Antibody Fv variants against a DUF6894 domain-containing protein

The target is a DUF6894 domain-containing protein from Methylobacteriaceae.

Target sequence (residues unprefixed): MTIFHFELCRNGERIGPTETRDCPDCGMAFRAARDMIRSLREEDCLPNGAREHTLRVSYVDHSLLFDLPFDLRI

Starting binder (heavy chain H: and light chain L:, each numbered sequentially): VH: EVQLVQSGAEVKKPGSSVKVSCKASGYTFTDHFISWVRQAPGQGLEWMGEIDPEDGETYYAQKFQGRVTITADESTSTAYMELSSLRSEDTAVYYCARPVDKRFRLGYWGQGTLVTVSS VL: NFMLTQPHSVSESPGKTVTISCTRSSGSFWFGSAQWYQQRPGSAPTTVIYRNDKRPSGVPDRFSGSIDSSSNSASLTISGLKTEDEADYYCQSADFALNYIVFGGGTKLTVL

Here is the predicted structure of the unmutated complex.
Amino acid sequence: MTIFHFELCRNGERIGPTETRDCPDCGMAFRAARDMIRSLREEDCLPNGAREHTLRVSYVDHSLLFDLPFDLRI
Amino acid sequence: EVQLVQSGAEVKKPGSSVKVSCKASGYTFTDHFISWVRQAPGQGLEWMGEIDPEDGETYYAQKFQGRVTITADESTSTAYMELSSLRSEDTAVYYCARPVDKRFRLGYWGQGTLVTVSS
Amino acid sequence: NFMLTQPHSVSESPGKTVTISCTRSSGSFWFGSAQWYQQRPGSAPTTVIYRNDKRPSGVPDRFSGSIDSSSNSASLTISGLKTEDEADYYCQSADFALNYIVFGGGTKLTVL
Repeated sequence: MTIFHFELCRNGERIGPTETRDCPDCGMAFRAARDMIRSLREEDCLPNGAREHTLRVSYVDHSLLFDLPFDLRI
Repeated sequence: EVQLVQSGAEVKKPGSSVKVSCKASGYTFTDHFISWVRQAPGQGLEWMGEIDPEDGETYYAQKFQGRVTITADESTSTAYMELSSLRSEDTAVYYCARPVDKRFRLGYWGQGTLVTVSS
Repeated sequence: NFMLTQPHSVSESPGKTVTISCTRSSGSFWFGSAQWYQQRPGSAPTTVIYRNDKRPSGVPDRFSGSIDSSSNSASLTISGLKTEDEADYYCQSADFALNYIVFGGGTKLTVL
């Protein structure tokens, strides 16, 4: 289990709170991020739409792992 | 109009199983998940799990993992919830519910099915 | 899993405004959204607020919802309170990463 930070970003700046989770590995962290992106798009919860947003995933020391765009079809 | 019609009330003995049906109409069955939620007498709502009818993928609340099986039959537009190893604390009204959109936001509810577990 | 905490009961007079709170114990409403359901005795729940602040067709505009990130809470506000609003109210959220749903314990609204 490894601790990851999940952050919704707009134009590179974090908006809202940082979400912290334990995941077995980075593959499971990626799947969690993908499911978050899909649900946020389907829930229409993104200010100013999906286009300007990314979901940033980092390790506990804040080293970047993924910076996933919301406008991908997943 | 969207409708979810559930099977009738059941009386069961401890240790047995119950299978509740939920027939959906008024929409494309595979476009929306179906969730199952129960409510014990005088108690709050408790989510049990859900199914995506498109591919049969299921998600279960940890409390019910191993005892609940949710299935869907596309040909009859019917979802099923089976709860095994029944105990008296499983006495409740069991609801099926469909989200407004794909998932999570439960906008349409069945009429409920009372399951009574007594010796 | 996270928990959603609601007051057990609230009461207020007709014509007034009541707010029912819902506090999420871990994770954020940003990654789960907030829904509110009304349940009258003997009936299935019905949705009064979804996606934090949206009303389904047929729900009066005196029902409103919000979330507050600083307190990690959601709120249902009912203005112009009517006796017909007397019911149990449940908040609900999800975990968008792990794909599960949680309900709050429910709040009994009494209109006096």

However plausible they seem, all structures and binding effects here are computed, not measured.

1. Problem: H:Val100, in CDR-H3, has no consistent contact with the target. What would you expect changing H: valine 100 to leucine to do to binding? Solution: Probably weaken it greatly, so the starting design remains the incumbent. The mutant cannot be placed reliably on the target, and the contacts do not explain the loss.

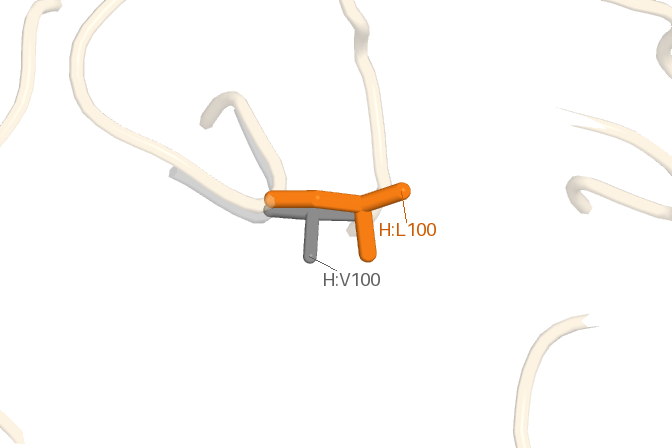
H: valine 100 to leucine, overlaid on the earlier pose, with the old side chain gray and the new one orange; target residues, blue in close-ups, are too distant to appear here. In every panel, a dashed line is a polar contact in that particular model; a bond that most other predictions lack is treated as absent in the text.

2. Problem: L:Gly27 grazes Glu19, while L:Arg51 rests against Glu43 and hydrogen-bonds to its backbone. Is a mutant with L: glycine 27 to lysine and L: arginine 51 to glutamine worth synthesizing for tighter binding? Solution: No, it is predicted to bind worse than the incumbent. No dependable pose emerges. Removing a positive charge beside an acidic stretch may hurt, but either replacement could be responsible.

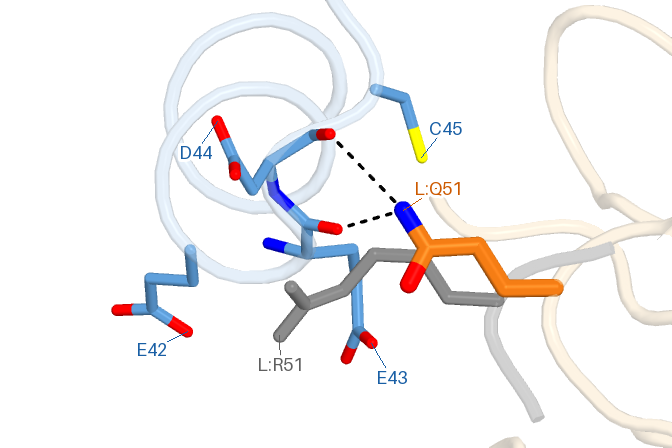
L: arginine 51 to glutamine, with target Glu42, Glu43, Asp44 and Cys45.

3. Problem: In CDR-L3, L:Asp95 forms a salt bridge with Arg21, and L:Phe96 lies against helix residues Met36, Ser39, Leu40 and Glu43. Is it true that L: aspartate 95 to arginine with L: phenylalanine 96 to leucine would leave predicted binding unaffected? Solution: No, binding is expected to drop. The pose is uncertain, but arginine could repel Arg21, and leucine may cover less of the helix.

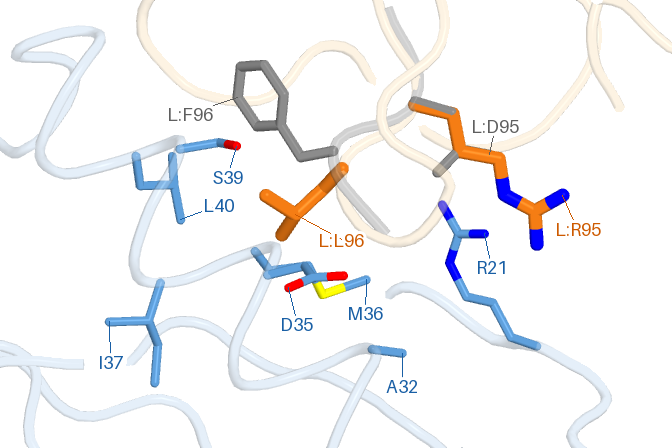
L: aspartate 95 to arginine and L: phenylalanine 96 to leucine, overlaid on the earlier pose near target Arg21, Met36, Ser39 and Leu40.

4. Problem: L:Ser33 brushes Glu43, and L:Asp95 pairs with Arg21. Would L: serine 33 to valine with L: aspartate 95 to tryptophan change predicted binding relative to the incumbent? Solution: Yes, modelled binding is far weaker, with no trustworthy placement. Trading a salt bridge for a bulky ring is a plausible cause, though the valine may contribute.

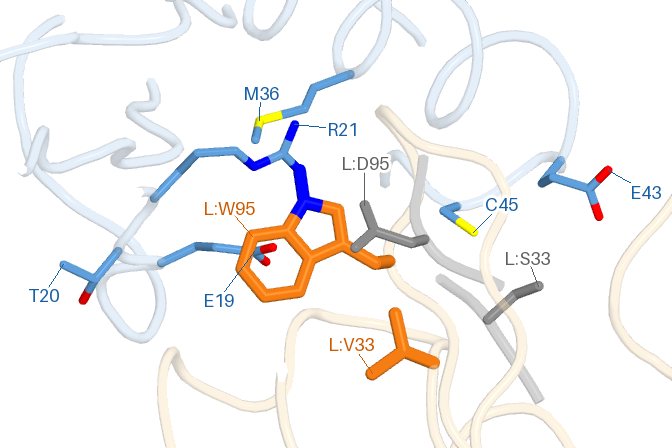
L: serine 33 to valine and L: aspartate 95 to tryptophan, with target residues including Glu19, Arg21, Met36 and Glu43.

5. Problem: H:Arg105 leans on Glu43 and forms a salt bridge with it, while L:Asp95 bridges to Arg21. What would you expect from H: arginine 105 to glycine with L: aspartate 95 to asparagine? Solution: Much weaker binding is predicted. The complex has no reliable structure, but each replacement removes the binder's half of a charge pair, which may explain the result.

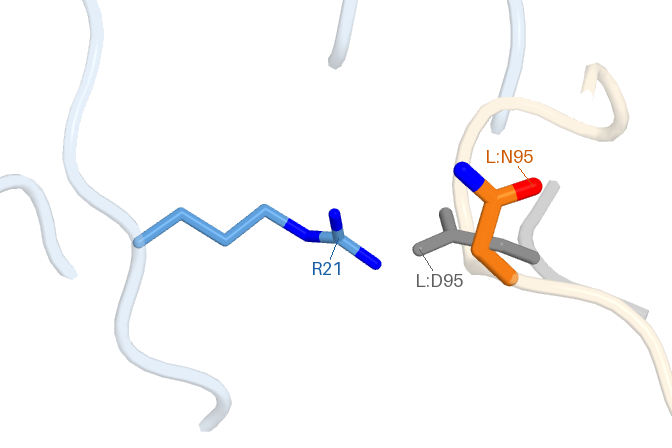
L: aspartate 95 to asparagine, overlaid on the earlier pose beside target Arg21.

6. Problem: H:Asp101 only just reaches Glu42, and L:Asn99 hydrogen-bonds to Asp35. Is H: aspartate 101 to asparagine with L: asparagine 99 to histidine worth making? Solution: Yes, predicted binding is far stronger, and this mutant becomes the incumbent. H:Asn101 hydrogen-bonds to the Glu42 backbone, and L:His99 both bonds to and packs against Asp35. L:Arg51 also gains contacts with Asp44 and Cys45. Less charge repulsion and fuller contact at Asp35 may both help, but their shares cannot be separated.

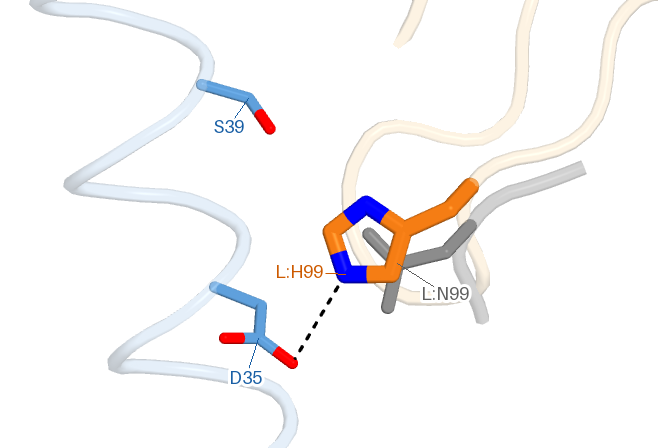
L: asparagine 99 to histidine, with target Asp35 and Ser39.

7. Problem: L:Phe96 now sits against Ser39, Leu40 and Cys45, and its backbone hydrogen-bonds to Ser39. Is it true that L: phenylalanine 96 to histidine would make no difference? Solution: No, computed binding falls sharply. L:His96 touches and hydrogen-bonds to Ser39 but loses Leu40 and Cys45, while H:Phe104 leaves Glu43. This hydrophobic patch appears to suit a nonpolar ring better than a smaller, polar one.

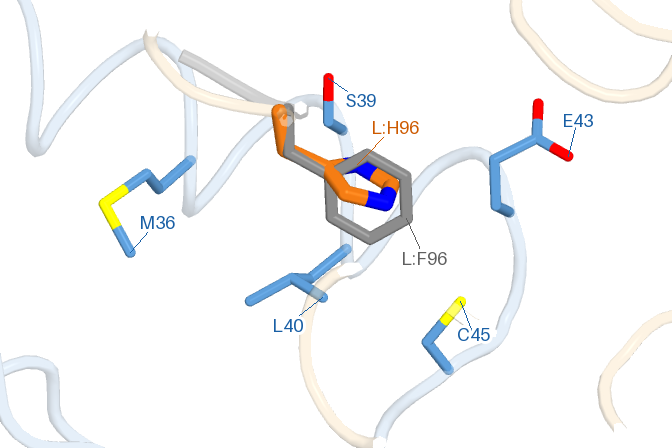
L: phenylalanine 96 to histidine, with target Met36, Ser39, Leu40, Glu43 and Cys45.

8. Problem: H:Lys102 lies against Glu42, and L:Ala97 against Ala32 and Met36. Would H: lysine 102 to asparagine with L: alanine 97 to histidine fare any differently from the incumbent? Solution: Yes, it is predicted to bind far more weakly. Its position on the target is unresolved. Histidine may crowd the helix, and losing a positive charge near Glu42 could also matter.

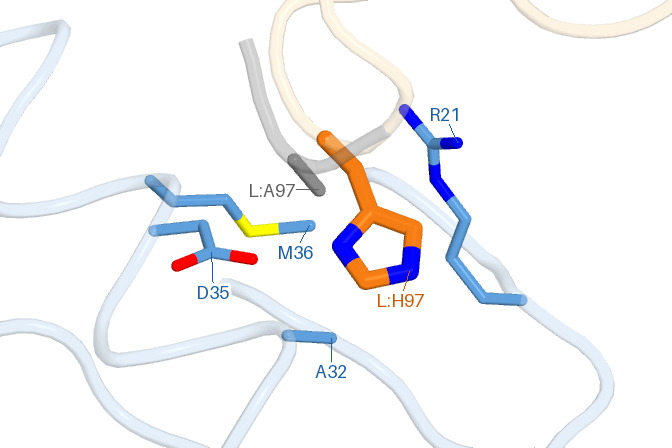
L: alanine 97 to histidine, with target Arg21, Ala32, Asp35 and Met36.

9. Problem: L:Phe31, in CDR-L1, nestles among Glu19, Met36, Leu40 and Leu55, and L:Ala97 meets Ala32 and Met36. What should L: phenylalanine 31 to tyrosine with L: alanine 97 to glycine do to predicted binding? Solution: Probably weaken it severely. L:Tyr31 contacts Cys45, Leu46 and Pro47 instead, and L:Gly97 merely skims Arg21 and Met36. The largely nonpolar pocket may reject a hydroxyl, while glycine gives up a packing methyl group.

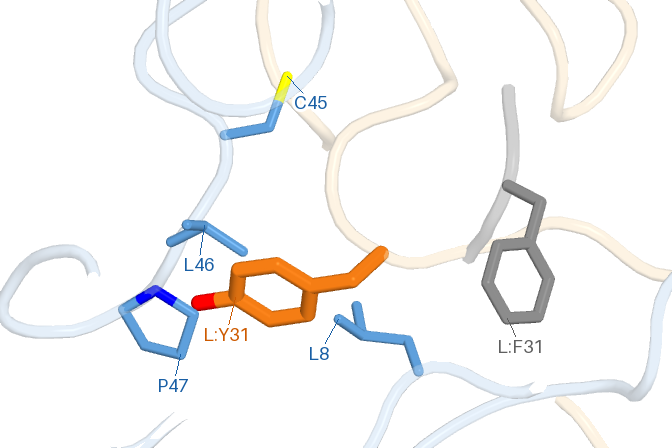
L: phenylalanine 31 to tyrosine, with the old binder overlaid on the new pose near target Leu8, Cys45, Leu46 and Pro47.

10. Problem: L:Phe31 occupies that same pocket, and L:His99 holds Asp35. Is L: phenylalanine 31 to tyrosine with L: histidine 99 to asparagine worth synthesizing? Solution: No, it is expected to bind far worse. L:Tyr31 packs only against Leu8 and Leu40, L:Asn99 loses Asp35 and just brushes Ser39, and the L:Ser28 backbone releases Glu19. Both replacements plausibly contribute.

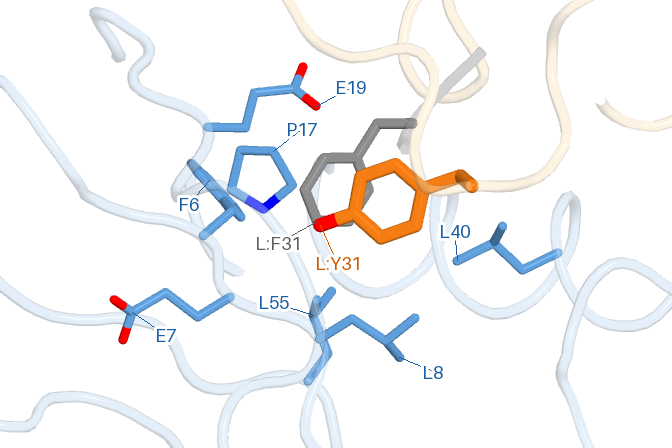
L: phenylalanine 31 to tyrosine, with the old binder overlaid on the new pose near target Leu8, Glu19, Leu40 and Leu55.

11. Problem: H:Arg103 grazes Glu43, and L:Ala97 rests on Ala32 and Met36. Is it true that H: arginine 103 to lysine with L: alanine 97 to aspartate would be neutral? Solution: No, predicted binding drops. H:Lys103 hydrogen-bonds to Ser39 and, through its backbone, to Glu43. L:Asp97 keeps its packing and adds a salt bridge to Arg21. However, L:Trp30 loses Leu8, Ile15 and Gly16. The new polar contacts may not repay that loss or the cost of partly burying a charge.

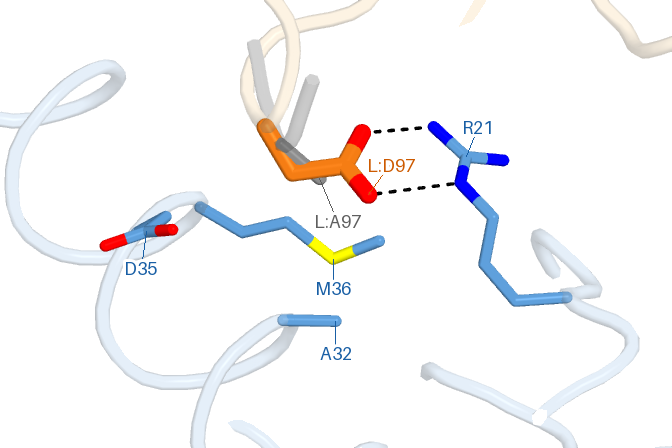
L: alanine 97 to aspartate, with target Arg21, Ala32, Asp35 and Met36.

12. Problem: L:Trp30, in CDR-L1, spreads over Leu8, Ile15, Gly16 and Pro17. Would L: tryptophan 30 to valine alter predicted binding? Solution: Yes, the mutant is modelled to bind more strongly and becomes the incumbent. L:Val30 keeps only Leu8 and Pro17, but L:Phe31 gains Phe6, and new hydrogen bonds join L:Ser28 to Glu19 and the H:Arg103 backbone to Glu43. The smaller side chain may let its neighbors settle closer.

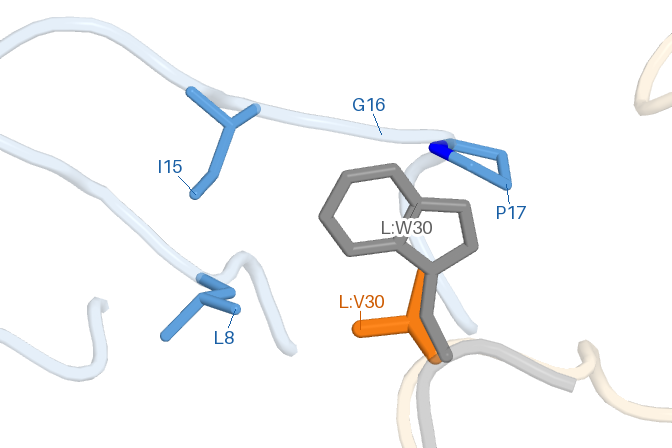
L: tryptophan 30 to valine, with target Leu8, Ile15, Gly16 and Pro17.

13. Problem: H:Asn101 bonds to the Glu42 backbone and touches Glu43. L:Arg51 bonds to the Asp44 backbone and lies along Asp44 and Cys45. What would you expect from H: asparagine 101 to aspartate with L: arginine 51 to tyrosine? Solution: A large fall in predicted binding. H:Asp101 puts a negative charge near Glu43, L:Tyr51 hydrogen-bonds to Glu43 instead of Asp44, and L:His99 loses its bond to Asp35. Both replacements make the binder more negative, which probably suits this acidic stretch poorly.

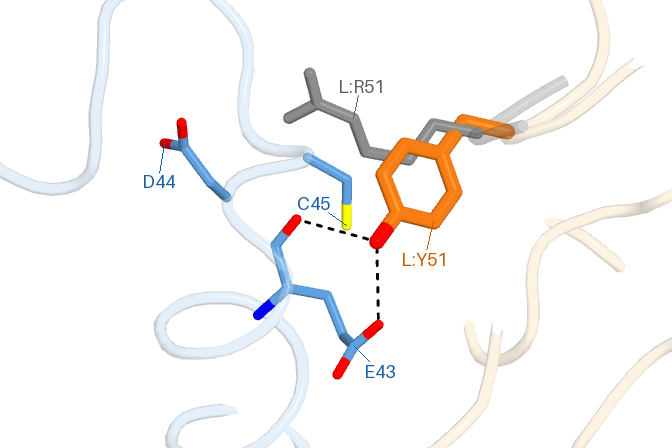
L: arginine 51 to tyrosine, with target Glu43, Asp44 and Cys45.

14. Problem: H:Phe104 presses against Glu43, while L:Ser33 now has no lasting target contact. Is H: phenylalanine 104 to tyrosine with L: serine 33 to proline worth making? Solution: Yes, predicted binding improves, and the mutant takes over as incumbent. H:Tyr104 stays against Glu43, and L:Pro33 skims Cys45. The H:Lys102 backbone gains a hydrogen bond to Glu43, and L:Val30 reaches Gly16. Proline may steady CDR-L1, but the contacts do not show which replacement helps.

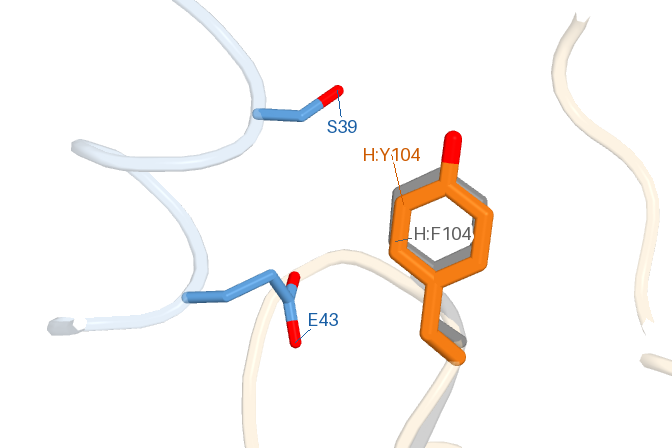
H: phenylalanine 104 to tyrosine, with target Ser39 and Glu43.

15. Problem: L:Phe31 is surrounded by Phe6, Leu8, Glu19, Met36, Leu40 and Leu55, and L:Arg51 engages Asp44 and Cys45. Is it true that L: phenylalanine 31 to histidine with L: arginine 51 to tyrosine would have no effect? Solution: No, computed binding drops steeply. L:His31 retains only Glu19, and L:Tyr51 again trades Asp44 for Glu43. Lost hydrophobic packing is a likely cost, although its effect is not isolated from the loss of arginine.

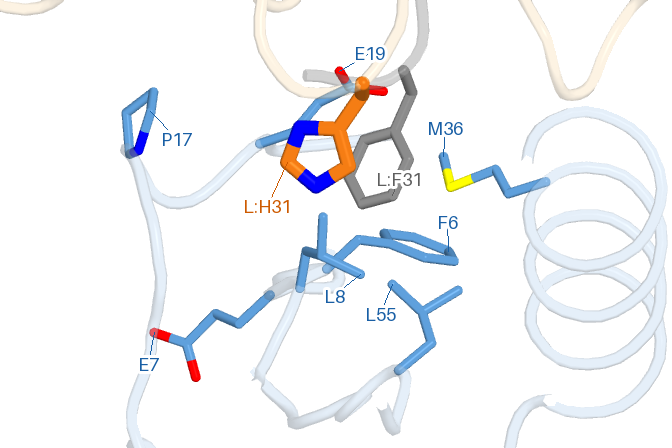
L: phenylalanine 31 to histidine, with target residues including Phe6, Leu8, Glu19, Met36 and Leu55.

16. Problem: H:Asn101 rests on Glu43, and L:His99 touches and hydrogen-bonds to Asp35. Would H: asparagine 101 to arginine with L: histidine 99 to lysine fare any differently from the incumbent? Solution: No, predicted binding is essentially the same, and the incumbent stays. H:Arg101 bonds to the Glu42 backbone and lies against Glu43 and Asp44, while L:Lys99 forms a salt bridge with Asp35. L:Phe96 loses its Ser39 hydrogen bond and Glu43 contact, perhaps offsetting those gains.

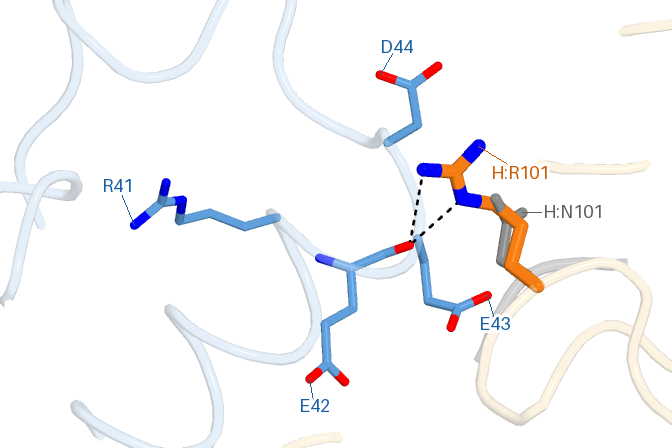
H: asparagine 101 to arginine, with target Arg41, Glu42, Glu43 and Asp44.

17. Problem: L:Val30 contacts Leu8, Gly16 and Pro17, and L:Arg51 holds Asp44 and Cys45. What should L: valine 30 to tyrosine with L: arginine 51 to proline do to predicted binding? Solution: Probably weaken it greatly. L:Tyr30 loses Leu8, L:Pro51 hardly reaches Cys45, and L:Phe96 gains Met36 but loses Cys45 and its bond to Ser39. Renewed bulk in CDR-L1 and the missing hydrogen bond to Asp44 may each hurt.

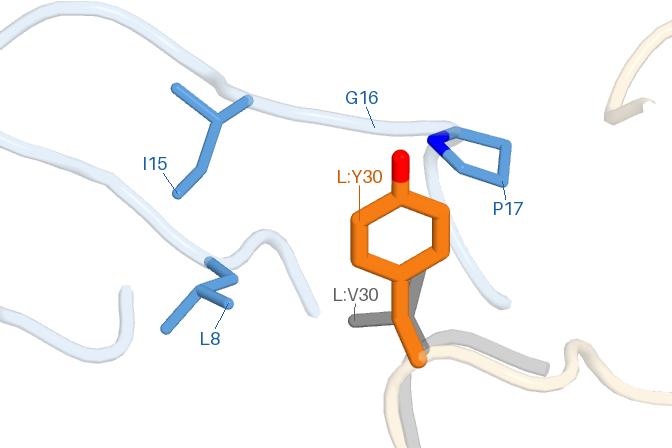
L: valine 30 to tyrosine, with target Leu8, Ile15, Gly16 and Pro17.

18. Problem: L:Arg51 contacts Asp44 and Cys45, and L:Asp95 pairs with Arg21. Is L: arginine 51 to proline with L: aspartate 95 to glutamate worth synthesizing? Solution: No, it is predicted to bind far worse. L:Pro51 keeps only Cys45, although L:Lys54 now forms a salt bridge with Asp44. L:Glu95 preserves the Arg21 bridge but comes close to Glu19. Repulsion there and the lost arginine contacts are both plausible causes.

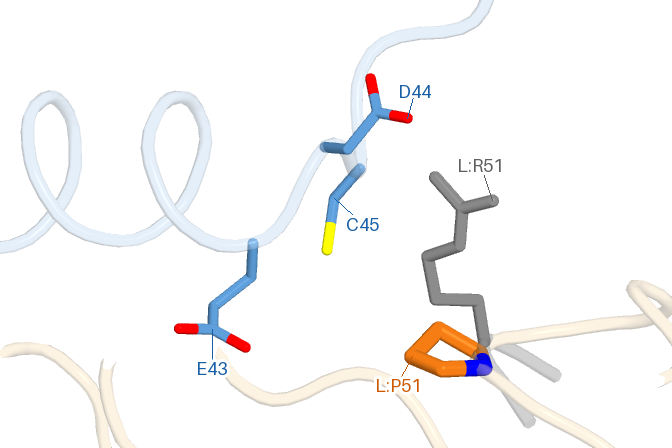
L: arginine 51 to proline, with target Glu43, Asp44 and Cys45.

The best design overall is mutant 14, which carries H:Asn101, H:Tyr104, L:Val30, L:Pro33 and L:His99. It is predicted to bind far better than the start, through a confidently modelled interface.

Final sequence: VH: EVQLVQSGAEVKKPGSSVKVSCKASGYTFTDHFISWVRQAPGQGLEWMGEIDPEDGETYYAQKFQGRVTITADESTSTAYMELSSLRSEDTAVYYCARPVNKRYRLGYWGQGTLVTVSS VL: NFMLTQPHSVSESPGKTVTISCTRSSGSFVFGPAQWYQQRPGSAPTTVIYRNDKRPSGVPDRFSGSIDSSSNSASLTISGLKTEDEADYYCQSADFALHYIVFGGGTKLTVL

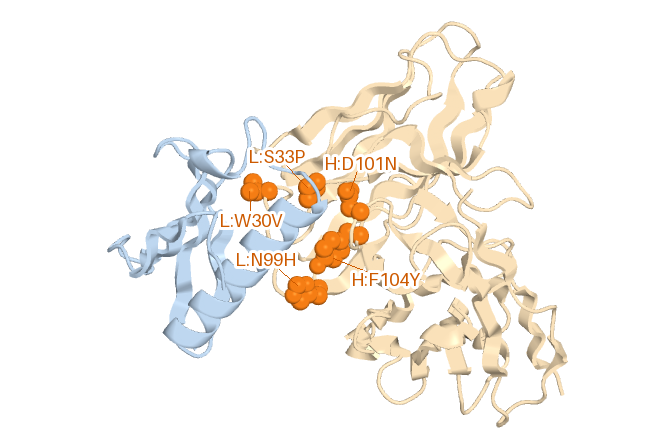
The final complex, with the target pale blue, the binder pale orange and side chains that differ from the start as orange spheres.

The predictions favor a nonpolar core supplied by the light chain. L:Phe31 fills the pocket between the target's strands and helix, and L:Phe96 covers Ser39, Leu40, Glu43 and Cys45. Small hydrophobic side chains suit the neighboring positions, with L:Val30 against Leu8 and Pro17, and L:Ala97 against Ala32 and Met36.

Around that core, they favor complementary polar groups: the short acid L:Asp95 for Arg21, a hydrogen-bond donor such as L:His99 for Asp35, and L:Arg51 for the Asp44 backbone. H:Asn101 through H:Tyr104 meet Glu42 and Glu43 with neutral or positive side chains and backbone hydrogen bonds, although adding positive charge at H:101 and L:99 together brings no predicted gain.

The clearest things to avoid are histidine at L:96, leucine at H:100 and the bulk of tryptophan at L:30, each compared on its own. Paired replacements argue, less directly, against polar rings at L:31, an acid at H:101, and giving up L:Arg51, L:Asp95 or L:Ala97.